Interviewer: The target is a methyltransferase from Pseudomonadota, possibly one domain of it: MTDTAKGTWYDDARAENAMADGHLPVWRHLIGLMPETDLSGCRVLDFGCNQGGLLRLLHATRPFAEGVGIDIAASSIETARDQSAGLPLHFEVGDRPLADMGVFDLAISHEVIYLIEDLKGHADQMLASLRPGGVYYAVTGCHKGNPDLDAWRRIVEERTRTRIIDRSIDDYARLFLDAGFAVSARKLGYEGFIRYERDRWPTSYAHDLDYYREVKAVFRLVRPG

The starting minibinder is: SEKEFIKENKDLVRLAAFFYHHGSGSFSILASNFKDDEDKELFKFATDLVIKNPKLVKEVLEE

In silico complex, binder last:
Amino acid sequence: MTDTAKGTWYDDARAENAMADGHLPVWRHLIGLMPETDLSGCRVLDFGCNQGGLLRLLHATRPFAEGVGIDIAASSIETARDQSAGLPLHFEVGDRPLADMGVFDLAISHEVIYLIEDLKGHADQMLASLRPGGVYYAVTGCHKGNPDLDAWRRIVEERTRTRIIDRSIDDYARLFLDAGFAVSARKLGYEGFIRYERDRWPTSYAHDLDYYREVKAVFRLVRPG
Amino acid sequence: SEKEFIKENKDLVRLAAFFYHHGSGSFSILASNFKDDEDKELFKFATDLVIKNPKLVKEVLEE
């Protein structure tokens, strides 16, 4: 075992933990927007769960019976399992919900859907994973209304196999409607305090206030009964 | 040096800074999907710099 391998592992875990901590006030606001205030007895899915931070926060805020997090990054899933010991949370490496995971009452994806090239297939899989009347919250600021999207797309597409698909809010809504969801949406509308940190880059402090208020959108997608 | 790394890899450093700020799901997907192992290692190092020395990152990228 080399210092490089150990340092790389440590650095990855620390980076992801710091990222999760920086989001807590925004995640609390997001949870507060969900009218499903009693999730006891419910099964919850987090698609693209990373290290499980949002799923753990939701459980702490609105305790549910079982949660499943899915993410393609094996190292993130390993960390999610370590950080969720003793909680009714289970984590799997994967790119889709599977039939043997059962059905869910509520599903979430946070900043994932703009990276999915086959969004139709994703929508079909998420619909099938919900009970009738179940709800999928898809949350993203990465749509045609985001002035920074084109710059981010260029960098991602040059360096990765991932493509950021340039879709409008209308494009997302139509696609989920065509897949069979009842579709509504709102802006995140976060107007809480955002902590100022010296040398926080790449965004200006003023732009963070606008982004979380005006740009980030929340789709509420209901499987019909 | 860290300054030279940032200058030579501005796009990767900007990408790391963006996903450090914007959220959890995208970061894991991007980290898993790099086309080659060298870029993946450079991205990991860039992420570390964004977290450990944001002042230097900001200064170099804004030159």

How does it sit?

Designer: Binder helix 2 lies against the target's Trp152, Ile155, Val156 and Trp201, and helix 3 reaches target Asn50, Glu111 and Tyr114. Binder residues 33 to 35 form backbone hydrogen bonds with target Arg159 and Arg161, while helix 5 also covers that Trp201. These structures and all the binding effects are predictions, not measurements, and may be mistaken.

Interviewer: How does L12D/L15Y affect recognition of the target?

Designer: Predicted recognition suffers. In helix 2 of the parent sequence, Leu12 rests on target Arg159, and Leu15 on target Ile155 and Val156. Adding charge and bulk may disturb that nonpolar packing, but the design has no reliable pose to show it.

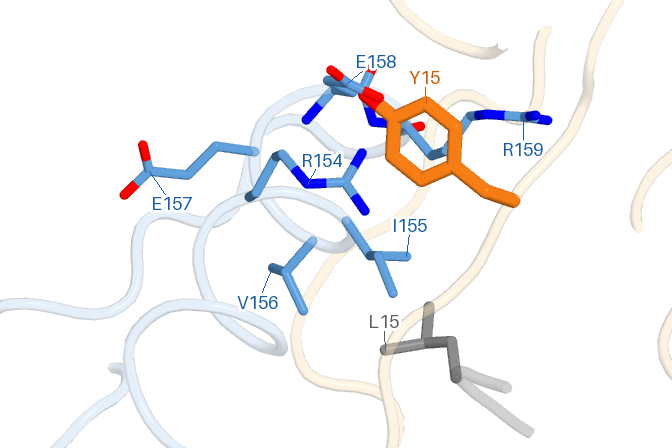
L15Y laid onto the parent pose near target Ile155, Val156 and Arg159, with the old side chain gray, the new one orange and target residues blue. These views use one predicted model apiece and draw its polar contacts as dashes; the text counts only contacts that most of the models share.

Interviewer: Is S26V/N33Q better, worse or a tie?

Designer: A predicted tie, so the parent sequence stays. Binder Ser26 hydrogen-bonds to target Glu111 and Tyr114, and binder Asn33 to target Arg161 and Thr162. Valine lacks serine's hydroxyl and glutamine is longer than asparagine, but with the new pose uncertain, the tie is unexplained.

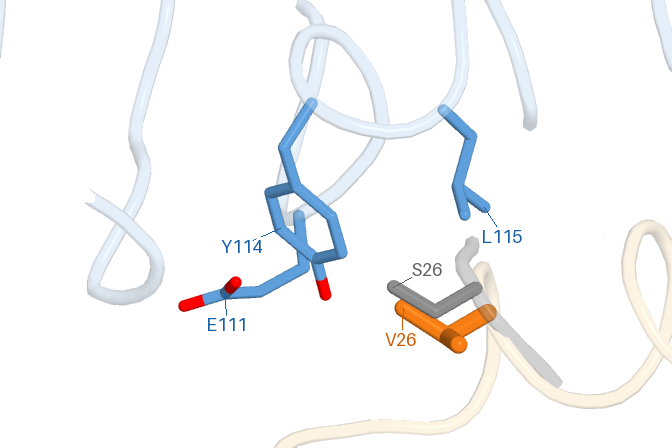
S26V beside target Glu111, Tyr114 and Leu115.

Interviewer: Would L12W/N33Q/K58D impair recognition?

Designer: No, modelled recognition holds about steady, and the parent sequence stays. Besides lengthening binder Asn33, this enlarges the residue on target Arg159 and shortens the one on target Trp201, reversing its charge. No dependable pose shows how these are accommodated.

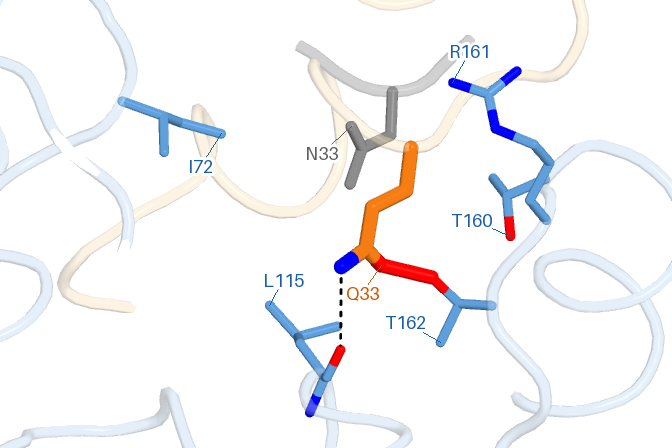
N33Q near target Thr160, Arg161 and Thr162.

Interviewer: Does H21R strengthen the binder's hold?

Designer: Yes, it strengthens predicted binding and enters the parent sequence. Binder His21, in helix 2, made a backbone hydrogen bond to target Tyr212. The longer, positive arginine forms a salt bridge with target Asp208, a likely source of the gain. Binder Phe19 also settles against target Tyr114.

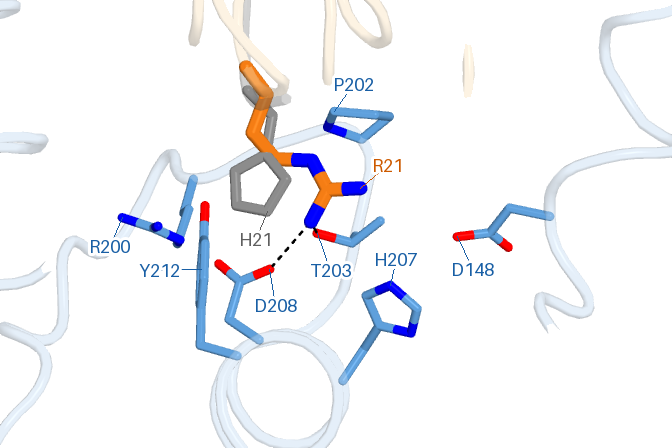
H21R among target Asp148, Asp208 and Tyr212.

Interviewer: Does L15V/L30F favour or disfavour binding?

Designer: It disfavours binding in the model. Binder Leu15 and Leu30 both touch target Val156, from helices 2 and 3. Shrinking one and enlarging the other may spoil their fit, though the pose is too uncertain to say.

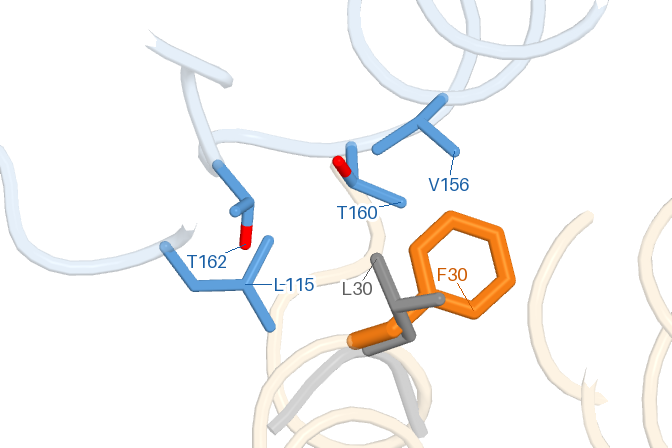
L30F near target Leu115, Val156 and Thr160.

Interviewer: What is the expected outcome of F27Y/L61Q?

Designer: Probably much improved binding, and both substitutions carry forward. Binder Phe27 has no consistent contact in the parent sequence, whereas Tyr27 lies against target Met19, adding a hydroxyl near acidic residues. Binder Gln61 touches target Trp201 as leucine did, and binder Arg21 gains a salt bridge with target Glu197. Neither substitution can take the credit alone.

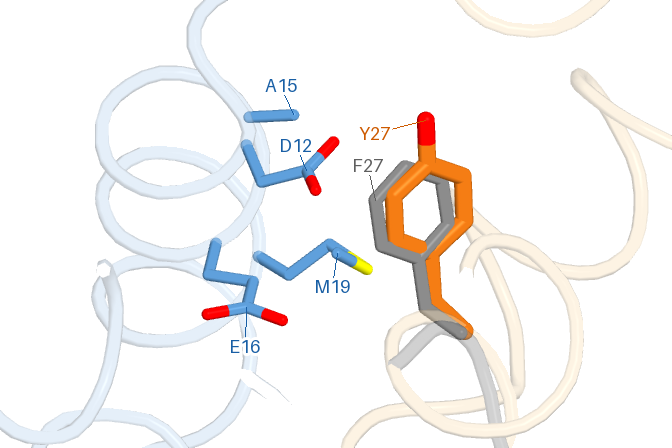
F27Y beside target Asp12, Glu16 and Met19.

Interviewer: What does A31K/K55E/Q61M do to recognition?

Designer: Predicted recognition improves, giving a new parent sequence. Binder Ala31, in helix 3, made no lasting contact, but lysine reaches target Asp12 and Glu16 with salt bridges and hydrogen-bonds to target Ser76. Binder Glu55 only grazes target Asp199, where lysine packed, and binder Met61 stays on target Trp201. The charge pairing plausibly helps, although three things change together.

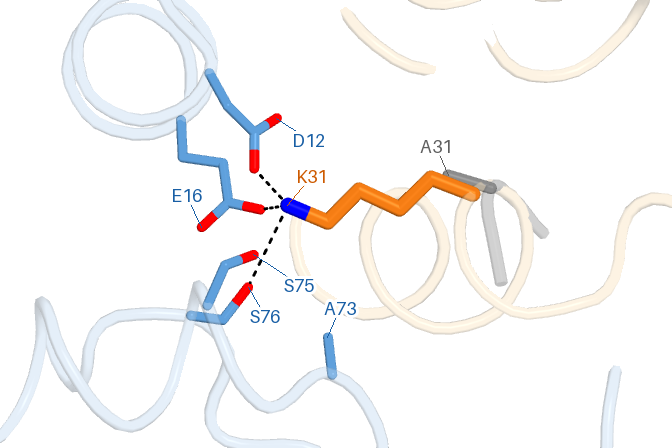
A31K near target Asp12, Glu16 and Ser76.

Interviewer: How would you tag K35F: better, worse or tie?

Designer: Worse, by prediction. Phenylalanine in this binder loop keeps the backbone bond to target Arg159 and the packing around it. It lacks lysine's hydrogen bonds to the backbone of target Glu157 and Glu158, so an amino group probably suits this helix end better than a ring.

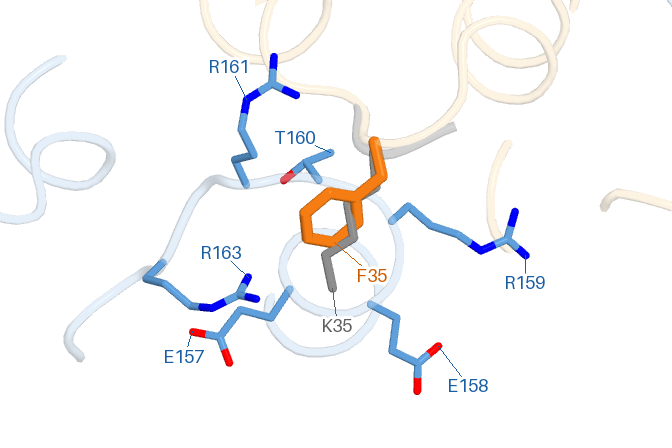
K35F beside target Glu157, Glu158 and Arg159.

Interviewer: Suppose I say V13I/K31Y impairs recognition. True?

Designer: True, according to the model. Binder Ile13 packs against target Trp201, which valine only brushed. However, binder Tyr31 loses lysine's bonds to target Asp12, Glu16 and Ser76 and finds no stable replacement. That suggests this acidic patch prefers a positive charge.

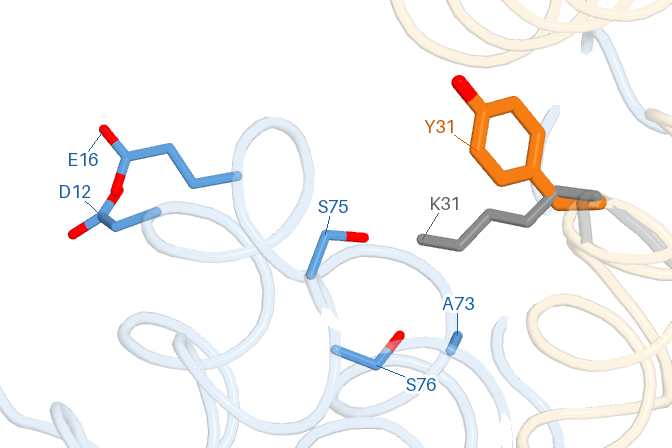
K31Y near target Asp12, Glu16 and Ser76.

Interviewer: Does H22Y/S24K tighten the hold on the target?

Designer: No, predicted binding gets weaker. Binder Tyr22 keeps histidine's hydrogen bond to target Asp208 and adds one to target Thr203. Binder Lys24 keeps serine's backbone bond to target Asn50 and adds packing on target His23, Trp27 and His110. These richer contacts don't explain the decline, though binder Asp11 loses its salt bridge with target Arg159.

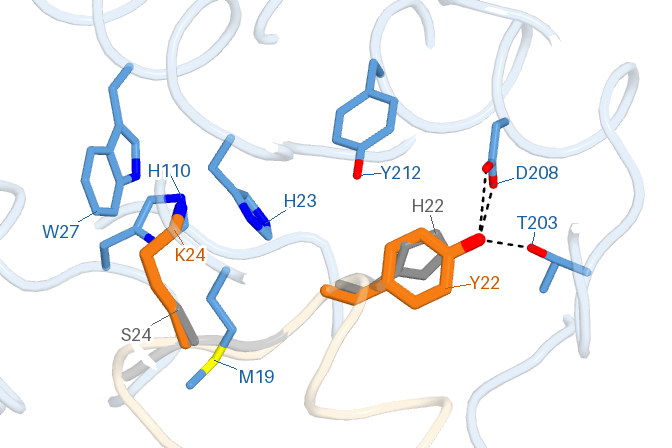
H22Y/S24K among target His23, Trp27, Thr203 and Asp208.

Interviewer: Is L15V/Y20V/G25Q favourable for binding?

Designer: It favours predicted binding, and all three join the parent sequence. Binder Gly25 scarcely touched the target, whereas glutamine hydrogen-bonds to target Trp27, Asp46, His110 and the Gly48 backbone. The smaller binder Val15 gives up target Trp152 but keeps Ile155 and Val156, and binder Val20 gives up target Ala18 but keeps Met19. Binder Phe18 gains packing too, so the cause isn't isolated, but valine at 15 is evidently acceptable here.

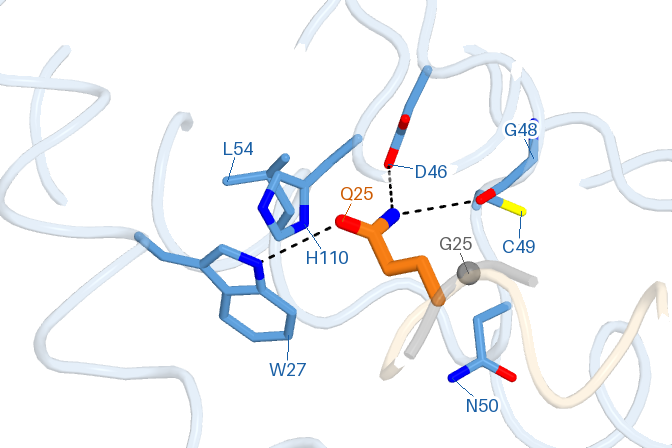
G25Q among target Trp27, Asp46, Gly48 and His110.

Interviewer: What should we expect from R14L?

Designer: Probably improved binding, and the substitution is kept. Both arginine and leucine at this helix 2 position rest on target Trp201. With the partner unchanged, my inference is that a compact nonpolar side chain suits the indole's surroundings better than a flexible, charged one.

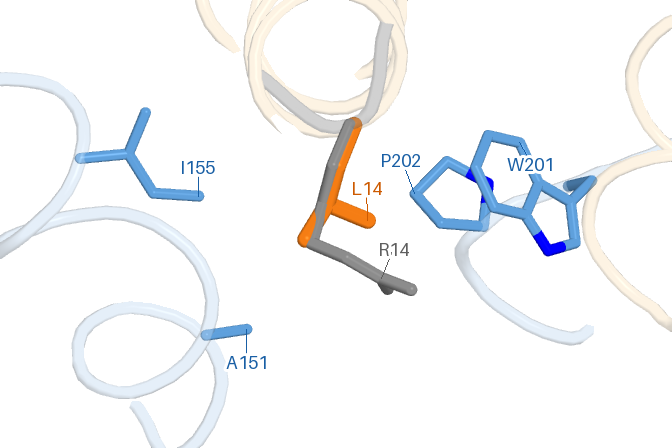
R14L near target Ile155, Trp201 and Pro202.

Interviewer: Can you help me understand the effect of E41K?

Designer: Recognition is predicted to suffer. Binder Glu41, in helix 4, hydrogen-bonds to target Tyr10, while lysine finds no regular partner. A carboxylate can accept a bond from tyrosine's hydroxyl and a charged amine cannot, which may explain it. Binder Arg21 also loses its salt bridge with target Asp208.

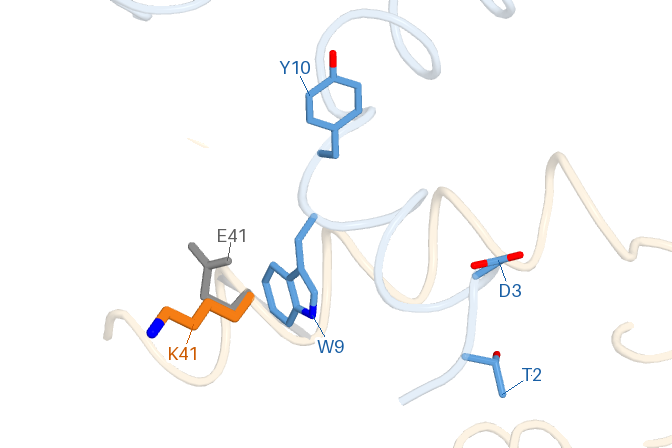
E41K beside target Trp9 and Tyr10.

Interviewer: Better, worse or tie for S24P/Q25G?

Designer: Better in the prediction, and it becomes the parent sequence. Binder Ser24 touched target His23, while proline nestles among target Met19, Ala20, His23, Trp27 and Asn50. Binder position 25 returns to glycine, surrendering glutamine's hydrogen bonds. Proline often suits the start of a helix and glycine may leave it room, so the pair may work together at the head of helix 3.

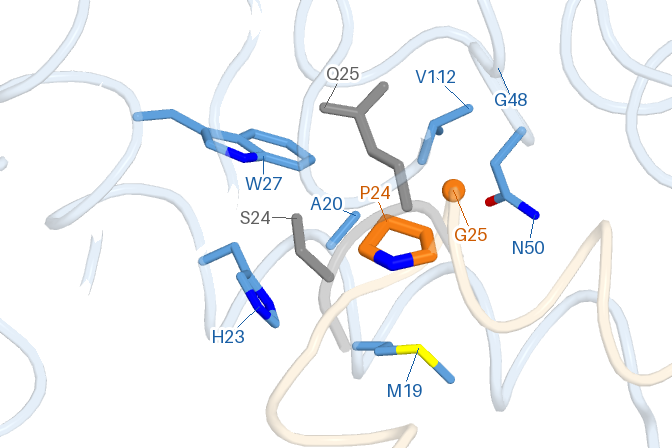
S24P/Q25G among target Met19, His23, Trp27 and Asn50.

Interviewer: True or false: F34L/K44I/F45L would impair recognition?

Designer: True, predicted recognition is severely impaired. Binder Leu34 keeps phenylalanine's contacts with target Arg159, Thr160 and Arg161. In helix 4, though, Ile44 loses lysine's contact with target Tyr10, and Leu45 loses phenylalanine's packing on target Thr8 and Tyr10. Binder Glu41's hydrogen bond goes too, so uncovering that target tyrosine is a plausible cause.

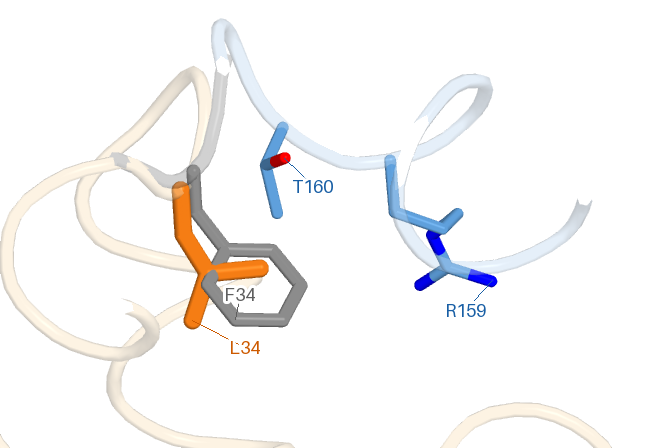
F34L beside target Arg159 and Thr160.

Interviewer: Does I51L strengthen binding?

Designer: No, predicted binding stays roughly where it was, and the parent sequence keeps isoleucine. Leucine in helix 4 still covers target Ala15 and Ala18, though no longer Met19. This nonpolar patch seems to accept either shape.

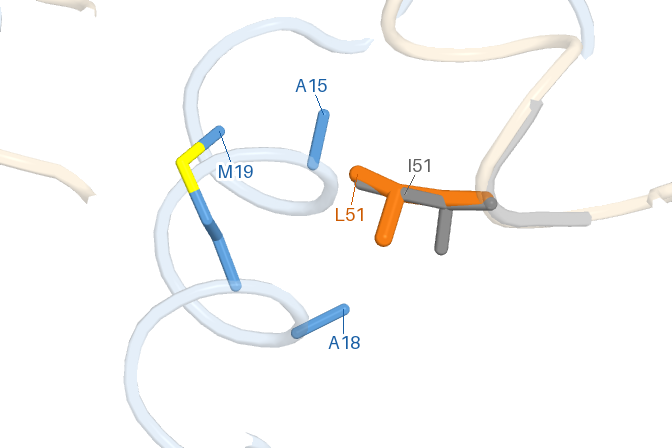
I51L against target Ala15, Ala18 and Met19.

Interviewer: Which way does L30F/E55W/V57A move binding?

Designer: It strongly disfavours predicted binding. Binder Phe30 touches target Val156 and Thr160 as leucine did, and binder Ala57 still meets target Trp201, with less bulk than valine. Binder Trp55 packs on target Arg198 and Asp199, where glutamate made little contact. Binder Arg21 loses target Thr203 but gains other partners, so the contacts don't readily explain so large a drop.

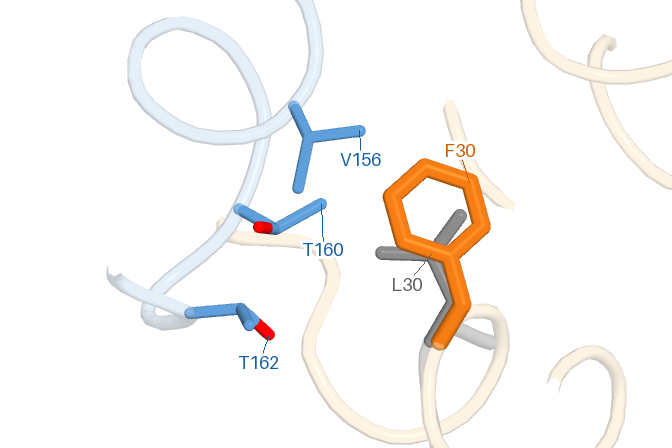
L30F near target Val156, Thr160 and Thr162.

Interviewer: What is the likely outcome of L12I/L30F/D48H?

Designer: Probably greatly diminished binding. The partners are unchanged: binder position 12 meets target Arg159, position 30 target Val156 and Thr160, and position 48 target Tyr10. Every design containing Phe30 fares worse, hinting that the ring is too bulky, although it never appears alone.

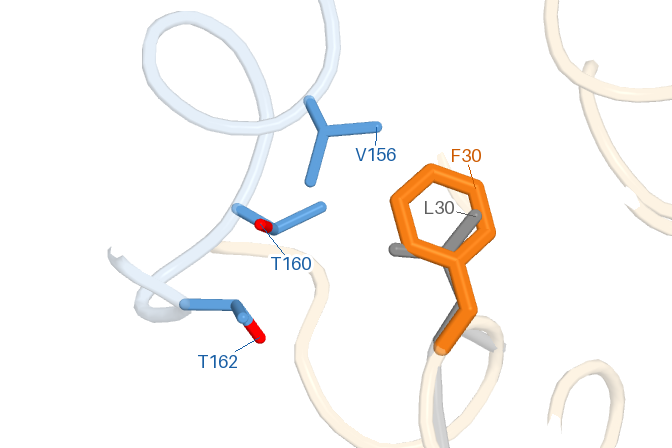
L30F with target Val156, Thr160 and Thr162.

Interviewer: Which design comes out best overall?

Designer: The parent sequence reached with S24P/Q25G, which has a confident modelled interface and far better predicted binding than the start. It carries R14L/L15V/Y20V/H21R/S24P/F27Y/A31K/K55E/L61M: SEKEFIKENKDLVLVAAFFVRHGPGSYSILKSNFKDDEDKELFKFATDLVIKNPELVKEVMEE

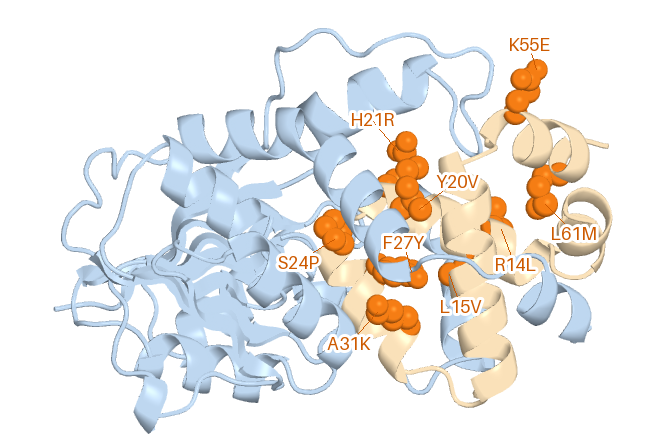
The final complex, with the target pale blue, the binder pale orange and side chains that differ from the start as orange spheres.

Interviewer: So what does this target want from a binder?

Designer: The predictions favour nonpolar cover for target Trp201, from binder Leu14, Val57 and Met61, and for the target's Trp152, Ile155 and Val156 patch, from binder Val15, Phe18, Phe19 and Leu30. They favour long, positive side chains at three binder positions: Arg21 by target Asp208, Lys31 by target Asp12 and Glu16, and Lys35 by the backbone of target Glu158. Binder Pro24 with Gly25 fits near target His23 and Trp27, binder Tyr27 lies on target Met19, and binder Glu41, Lys44 and Phe45 hold target Tyr10.

They argue against phenylalanine at binder position 35 and lysine at 41. Less certainly, since other substitutions accompany them, they discourage aromatic rings at binder positions 30 and 31, and trimming the side chains around target Tyr10.